Side-chain preferences of a minibinder against a minor tail protein

A surface built largely from beta strands and rich in nonpolar side chains poses a particular chemical problem: a partner must cover it closely enough to exclude water, while accommodating the hydroxyls, carboxylates and backbone groups scattered across it. The site considered here is such a surface, on a minor tail protein from Mclasvirinae, and its partner is a three-helix minibinder of 63 residues. All structures are computed, and whether a mutation helps or harms binding is a prediction that no measurement has confirmed.

The target sequence, which may be one domain of the protein, is: MSAQLSVLVEFKDGKPTLAINGVSRSYTRKGSAVNYASDIEQNVKRRNAWNIGRGYHSLVEPEPDIRVLTLTIPDDGPVGDGIWPELVPEVAVEWS

The starting binder is: LWRRVSRKLRARGVSPIGQLILVYEFMVKKALREGVPSAAEIARRLREEPPDLEEFERLYFPQ

In the starting model, binder helix 2 lies across the target's strands, helix 3 rests beside it, and helix 1 reaches the loop bearing target Trp84. Each round compares one binder mutation with the reference, the best design so far, which is replaced only when a variant improves on it.

The first round introduces p.Ile42Lys in helix 3, where isoleucine packs against target Val93. The mutation is predicted to weaken binding severely. No reliable pose emerges, so new contacts cannot be described, but placing a charge against a nonpolar patch probably carries a heavy desolvation cost.

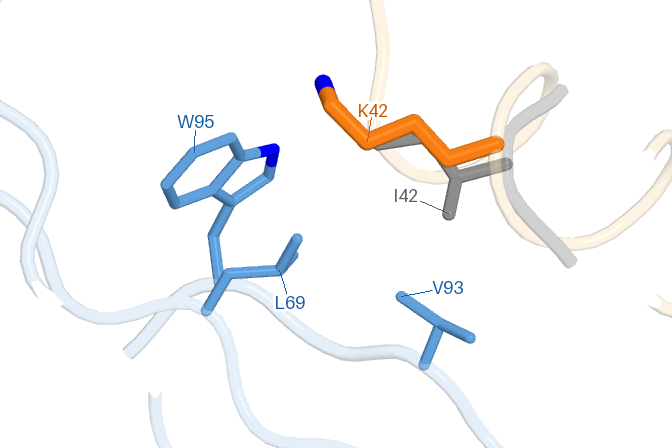
The p.Ile42Lys variant is laid onto the reference pose near target Leu69, Val93 and Trp95, with the old side chain gray, the new one orange and target residues blue. These views use one predicted model apiece and draw its polar contacts as dashes; the text follows the consensus of the predictions, so the two can differ.

Round 2 applies p.Leu1Gln to the binder's amino terminus, where leucine makes no persistent contact with the target. The predicted effect is positive, and this variant becomes the reference. Glutamine makes no persistent contact either, so the interface does not explain the gain, although a polar residue may better suit an exposed end.

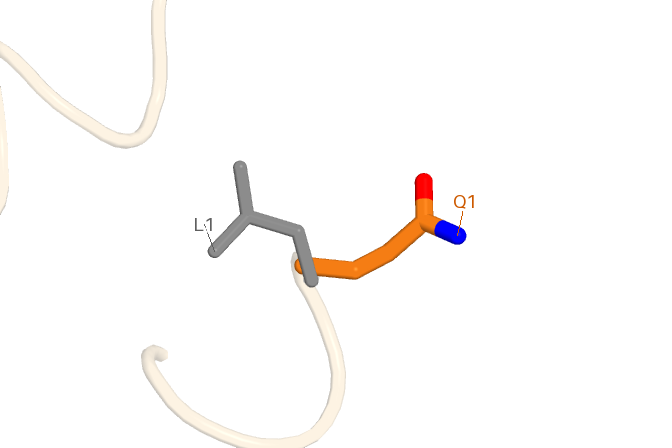
The site of p.Leu1Gln is shown, with no target residue near enough to draw.

In round 3, p.Leu46Tyr replaces a helix 3 leucine that rests on target Leu71. The variant is far inferior by the score. It has no dependable pose; plausibly, a rigid ring tipped with a hydroxyl cannot fit the space that leucine fills.

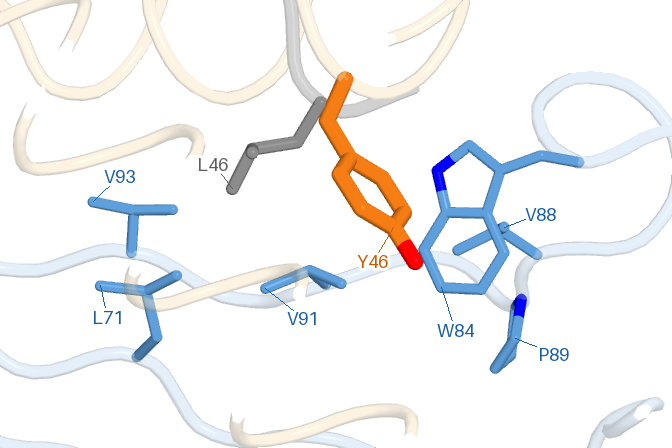
Here p.Leu46Tyr appears among target Leu71, Trp84, Val91 and Val93.

Round 4 tests p.Lys29Asn in helix 2, where lysine lies against target Leu18 and hydrogen bonds to target Ser24 and Ser26. The variant is predicted to bind much worse. Asparagine keeps the Leu18 contact but neither hydrogen bond, and binder Trp2 and Leu32 also lose some packing. Reach is the likely issue, since lysine can cross a nonpolar residue and still deliver its amino group to the serines.

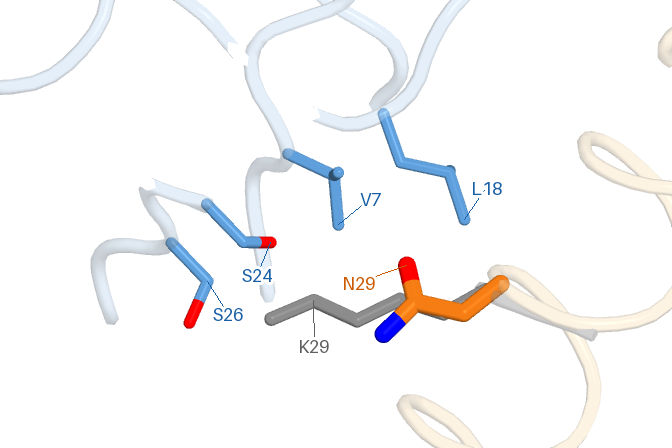
The mutation p.Lys29Asn is shown with target Leu18, Ser24 and Ser26.

The helix 2 leucine changed in round 5, by p.Leu20Lys, packs against target Val79 and Trp84. Predicted binding is essentially unchanged, and the reference stands. Lysine packs against target Ile73 and Val79, hydrogen bonds to the backbone of Pro74 and forms a salt bridge with Asp76. These polar interactions may simply offset the lost Trp84 contact and the cost of shedding water.

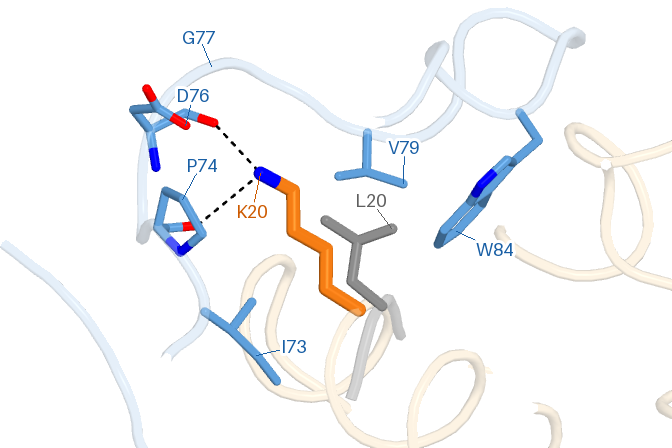
Target Ile73, Pro74, Asp76, Val79 and Trp84 are drawn around p.Leu20Lys.

Round 6 returns to the isoleucine on target Val93 with p.Ile42Ser. The predicted effect is strongly negative. Serine holds no lasting target contact, and although some contacts appear elsewhere, binder Leu32 parts from target Leu69 and Trp95. Since both a long charged residue and a small polar one fare badly, position 42 appears to need nonpolar bulk.

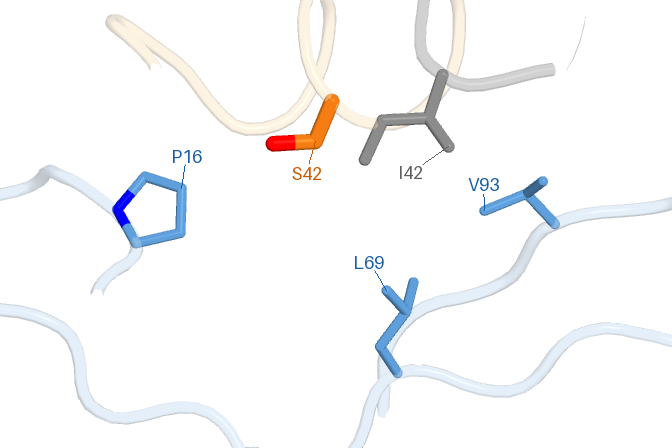
The mutation p.Ile42Ser is shown beside target Pro16, Leu69 and Val93.

In round 7, p.Tyr24Ala removes a helix 2 ring that packs against target Ile73, Trp84 and Val91. This is predicted to weaken binding. Alanine only grazes target Leu71, Ile73 and Trp84, while binder Leu46 shifts from Leu71 to Val91. A methyl group presumably leaves much of this nonpolar hollow unfilled.

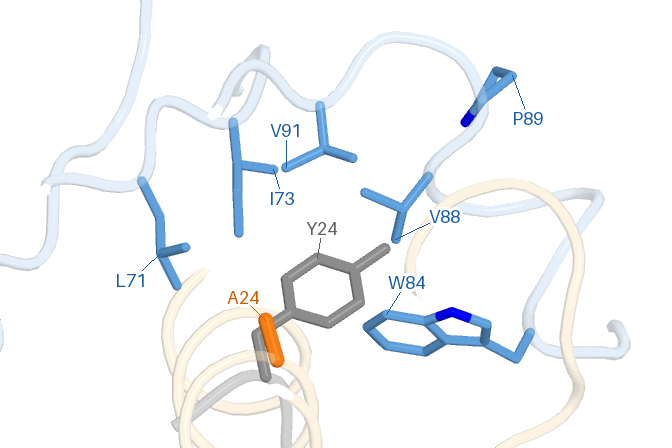
Target Leu71, Ile73, Trp84 and Val91 surround p.Tyr24Ala.

Round 8 makes p.Arg10Lys in helix 1, where arginine just brushes target Gly80. The variant is about level by the score and is not retained. Lysine has no stable target contact, and exchanging one positive residue for another at the periphery probably alters little.

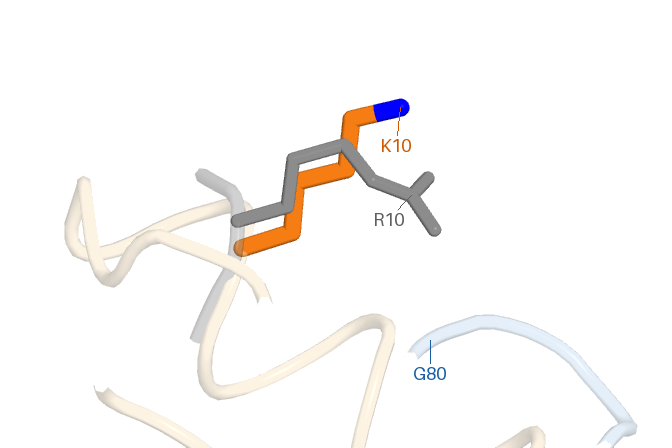
The mutation p.Arg10Lys is drawn with target Gly80.

Round 9 brings p.Pro37Val to the loop between helices 2 and 3, where proline touches target Phe11 and its backbone hydrogen bonds to target Trp95. The mutation is predicted to strengthen binding and is carried forward. Valine preserves both interactions and adds packing against target Pro16. Elsewhere, binder Leu20 reaches target Pro89, and binder Leu46 and Arg47 engage target Val91, the latter through a hydrogen bond to its backbone. The branched side chain may cover this patch more fully while letting the adjoining helix settle.

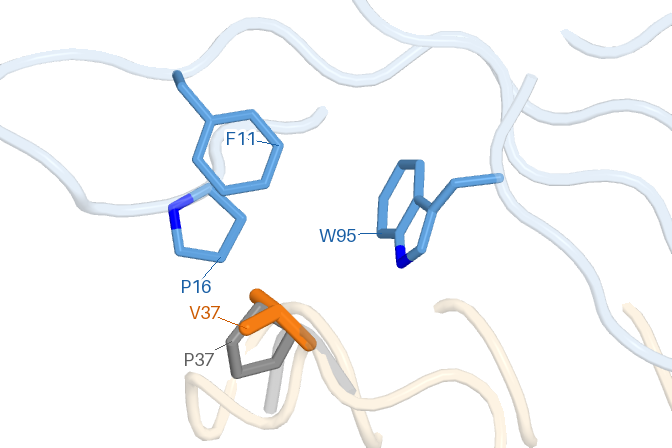
Target Phe11, Pro16 and Trp95 are shown around p.Pro37Val.

In round 10, p.Val28Ala shortens a helix 2 residue that sits on target Leu71. The predicted effect is neutral, so valine stays. Alanine still touches Leu71, but binder Tyr24 and Leu46 lose their contacts with it, while binder Trp2, Ile17 and Ile21 gain others. The interface seems able to redistribute its packing around the smaller residue.

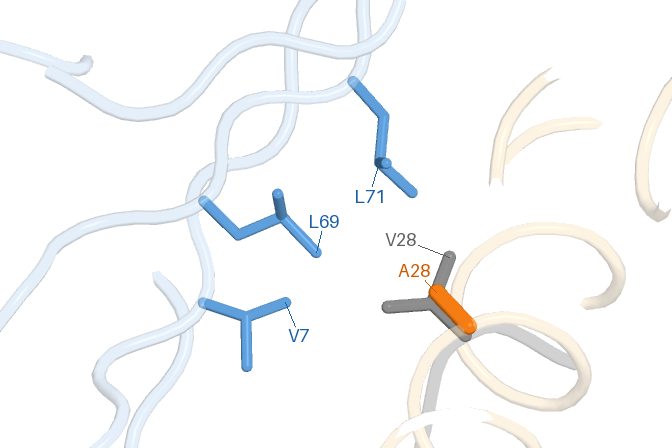
The mutation p.Val28Ala is shown with target Val7, Leu69 and Leu71.

Round 11 introduces p.Pro16Arg early in helix 2, where the binder's proline scarcely meets target Val79. The variant is superior by the score and becomes the reference. Arginine forms no consistent target contact, and binder Arg47 loses its hydrogen bond to target Val91, so the contacts do not account for the improvement. An effect on the helix itself, or a distant attraction to the target's acidic loop, is possible but unproven.

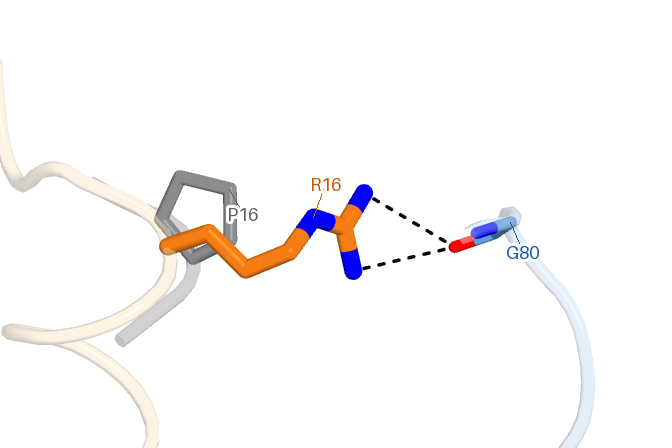
Target Gly80 is drawn near p.Pro16Arg.

Round 12 applies p.Tyr24His to the ring that lies against target Ile73, Trp84 and Val91. The variant is predicted to bind about equally well, and tyrosine is kept. Histidine maintains these contacts and also touches target Leu71; binder Arg16 gains a salt bridge to target Asp75, while binder Arg3 loses a hydrogen bond to the backbone of target Asp81. Read alongside alanine, this suggests that a flat ring matters more than the tyrosine hydroxyl.

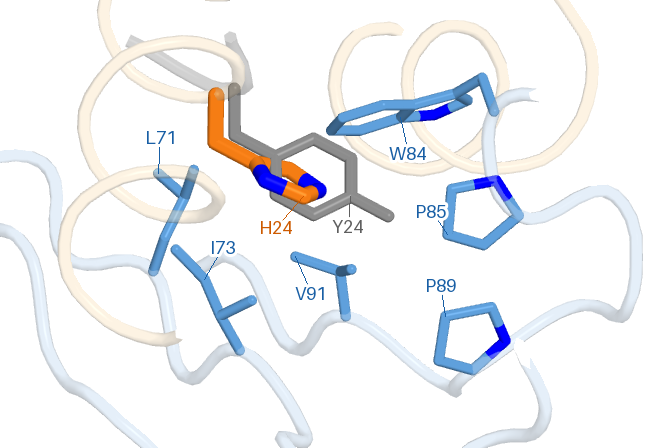
The mutation p.Tyr24His appears among target Leu71, Ile73, Trp84 and Val91.

In round 13, p.Glu25Arg reverses the charge of a helix 2 residue that packs against target Leu5 and hydrogen bonds to target Ser26. The variant is inferior by the score. Arginine reproduces both interactions, yet binder Lys29 loses its own bond to Ser26 and binder Leu32 leaves target Val9. Glutamate may help position Lys29, one helical turn away, whereas arginine would repel it.

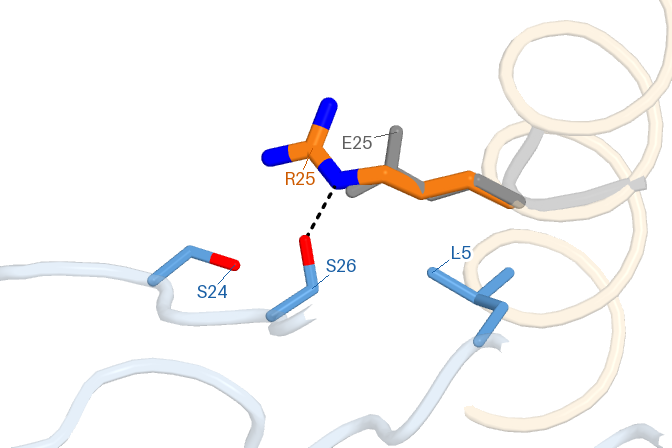
Target Leu5, Ser24 and Ser26 are drawn beside p.Glu25Arg.

Round 14 makes p.Glu25Thr at the same glutamate, which contacts target Leu5 and Ser26. Here the mutation is predicted to weaken binding greatly. Threonine loses both interactions and touches target Val23 instead. The milder penalty for arginine suggests that a long side chain with a polar tip is the main requirement, with charge a secondary one.

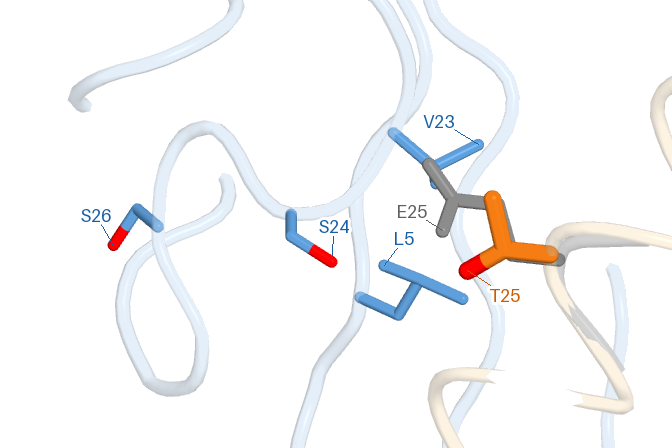
The mutation p.Glu25Thr is shown with target Leu5, Val23, Ser24 and Ser26.

Round 15 places p.Ala39Trp in helix 3, where alanine sits against target Val93. The variant is predicted to bind far worse. Tryptophan still touches Val93, but binder Ile42 no longer does. The large indole probably props the helix away from the strand, displacing a contact that earlier rounds suggest is important.

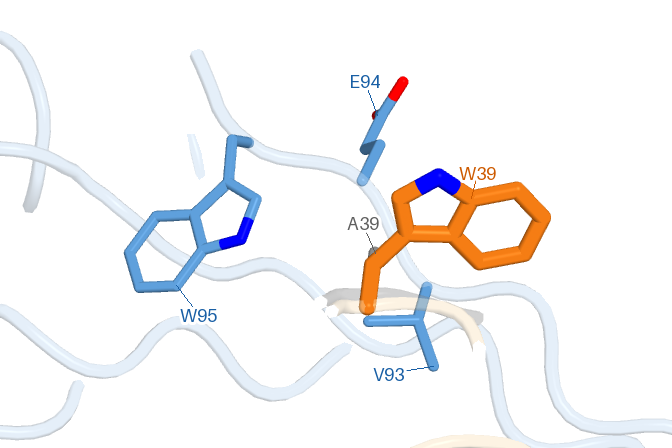
Target Val93, Glu94 and Trp95 are shown next to p.Ala39Trp.

In round 16, p.Val37Gly removes the loop side chain that packs against target Phe11 and Pro16, at a residue whose backbone bonds to target Trp95. The predicted effect is sharply negative. The hydrogen bond survives, but both packing contacts disappear, and although binder Leu32 now touches target Pro16, binder Leu46 loses target Val91. Proline and valine both offer nonpolar surface and restrain the backbone, and glycine probably suffers from doing neither.

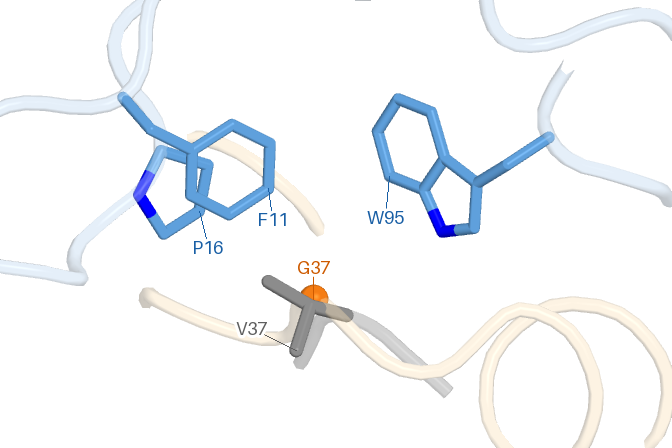
The mutation p.Val37Gly is drawn with target Phe11, Pro16 and Trp95.

Round 17 tests p.Ile17Arg in helix 2, where isoleucine rests on target Ala3. By the score, the variant is much inferior. Arginine retains that contact and adds a salt bridge to target Asp75, so the contacts alone do not explain the loss. An ion pair near solvent may be worth less than the compact nonpolar cover it replaces.

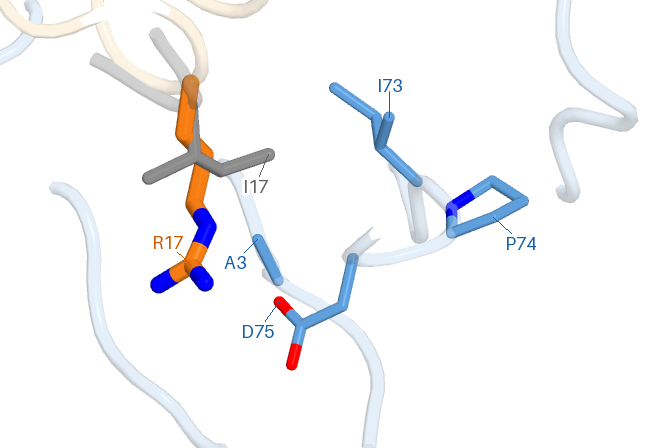
Target Ala3, Ile73, Pro74 and Asp75 surround p.Ile17Arg.

In round 18, p.Leu32Gln alters a helix 2 leucine nestled among target Val9, Leu18, Leu69 and Trp95. The mutation is predicted to weaken binding drastically. The model cannot place the binder with confidence. Glutamine is similar in size to leucine, so the likely cause is polarity: its amide would enter a pocket offering few hydrogen-bonding partners.

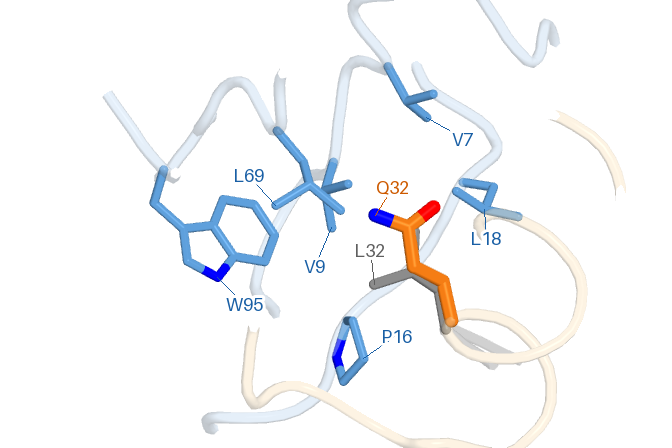
The p.Leu32Gln variant is laid onto the reference pose among target Val9, Leu18, Leu69 and Trp95.

The best design is therefore the reference established in round 11, which carries p.Leu1Gln, p.Pro16Arg and p.Pro37Val. It is predicted to bind far better than the starting design, with a confidently modelled interface.

Its sequence is: QWRRVSRKLRARGVSRIGQLILVYEFMVKKALREGVVSAAEIARRLREEPPDLEEFERLYFPQ

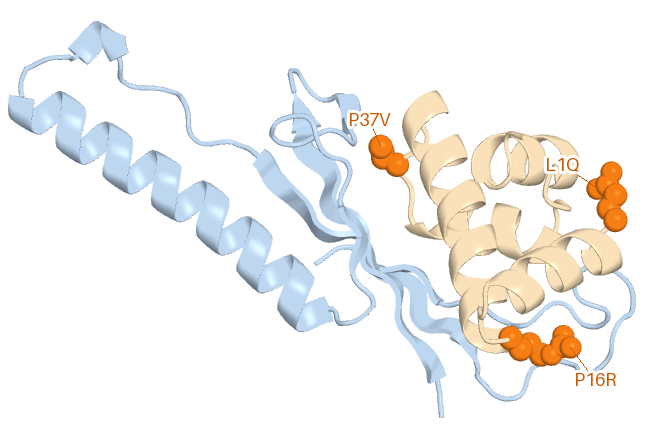
The final complex shows the target in pale blue, the binder in pale orange and the side chains that differ from the start as orange spheres.

The predictions favor a binder that covers the target's strands with nonpolar side chains of closely matched size: leucine at 32 in the pocket around target Trp95, isoleucine at 42 and a small residue at 39 against target Val93, leucine at 46 on target Leu71, and isoleucine at 17 on target Ala3. They favor valine at 37 against target Phe11 and Pro16, and a ring, tyrosine or histidine, at 24 beside target Trp84. Along the serine-bearing edge, the long polar side chains of binder Glu25 and Lys29 are preferred. Binder positions 10, 20 and 28 tolerate the alternatives tried, while glutamine at 1 and arginine at 16 are favored without steady target contact.

The changes to avoid, on the same computed evidence, are polar or charged groups at binder positions 17, 32 and 42, large rings at 39 and 46, loss of side-chain bulk at 24 and 37, shortening at 25 and 29, and charge reversal at 25. A new salt bridge is not in itself a sign of stronger predicted binding at this site.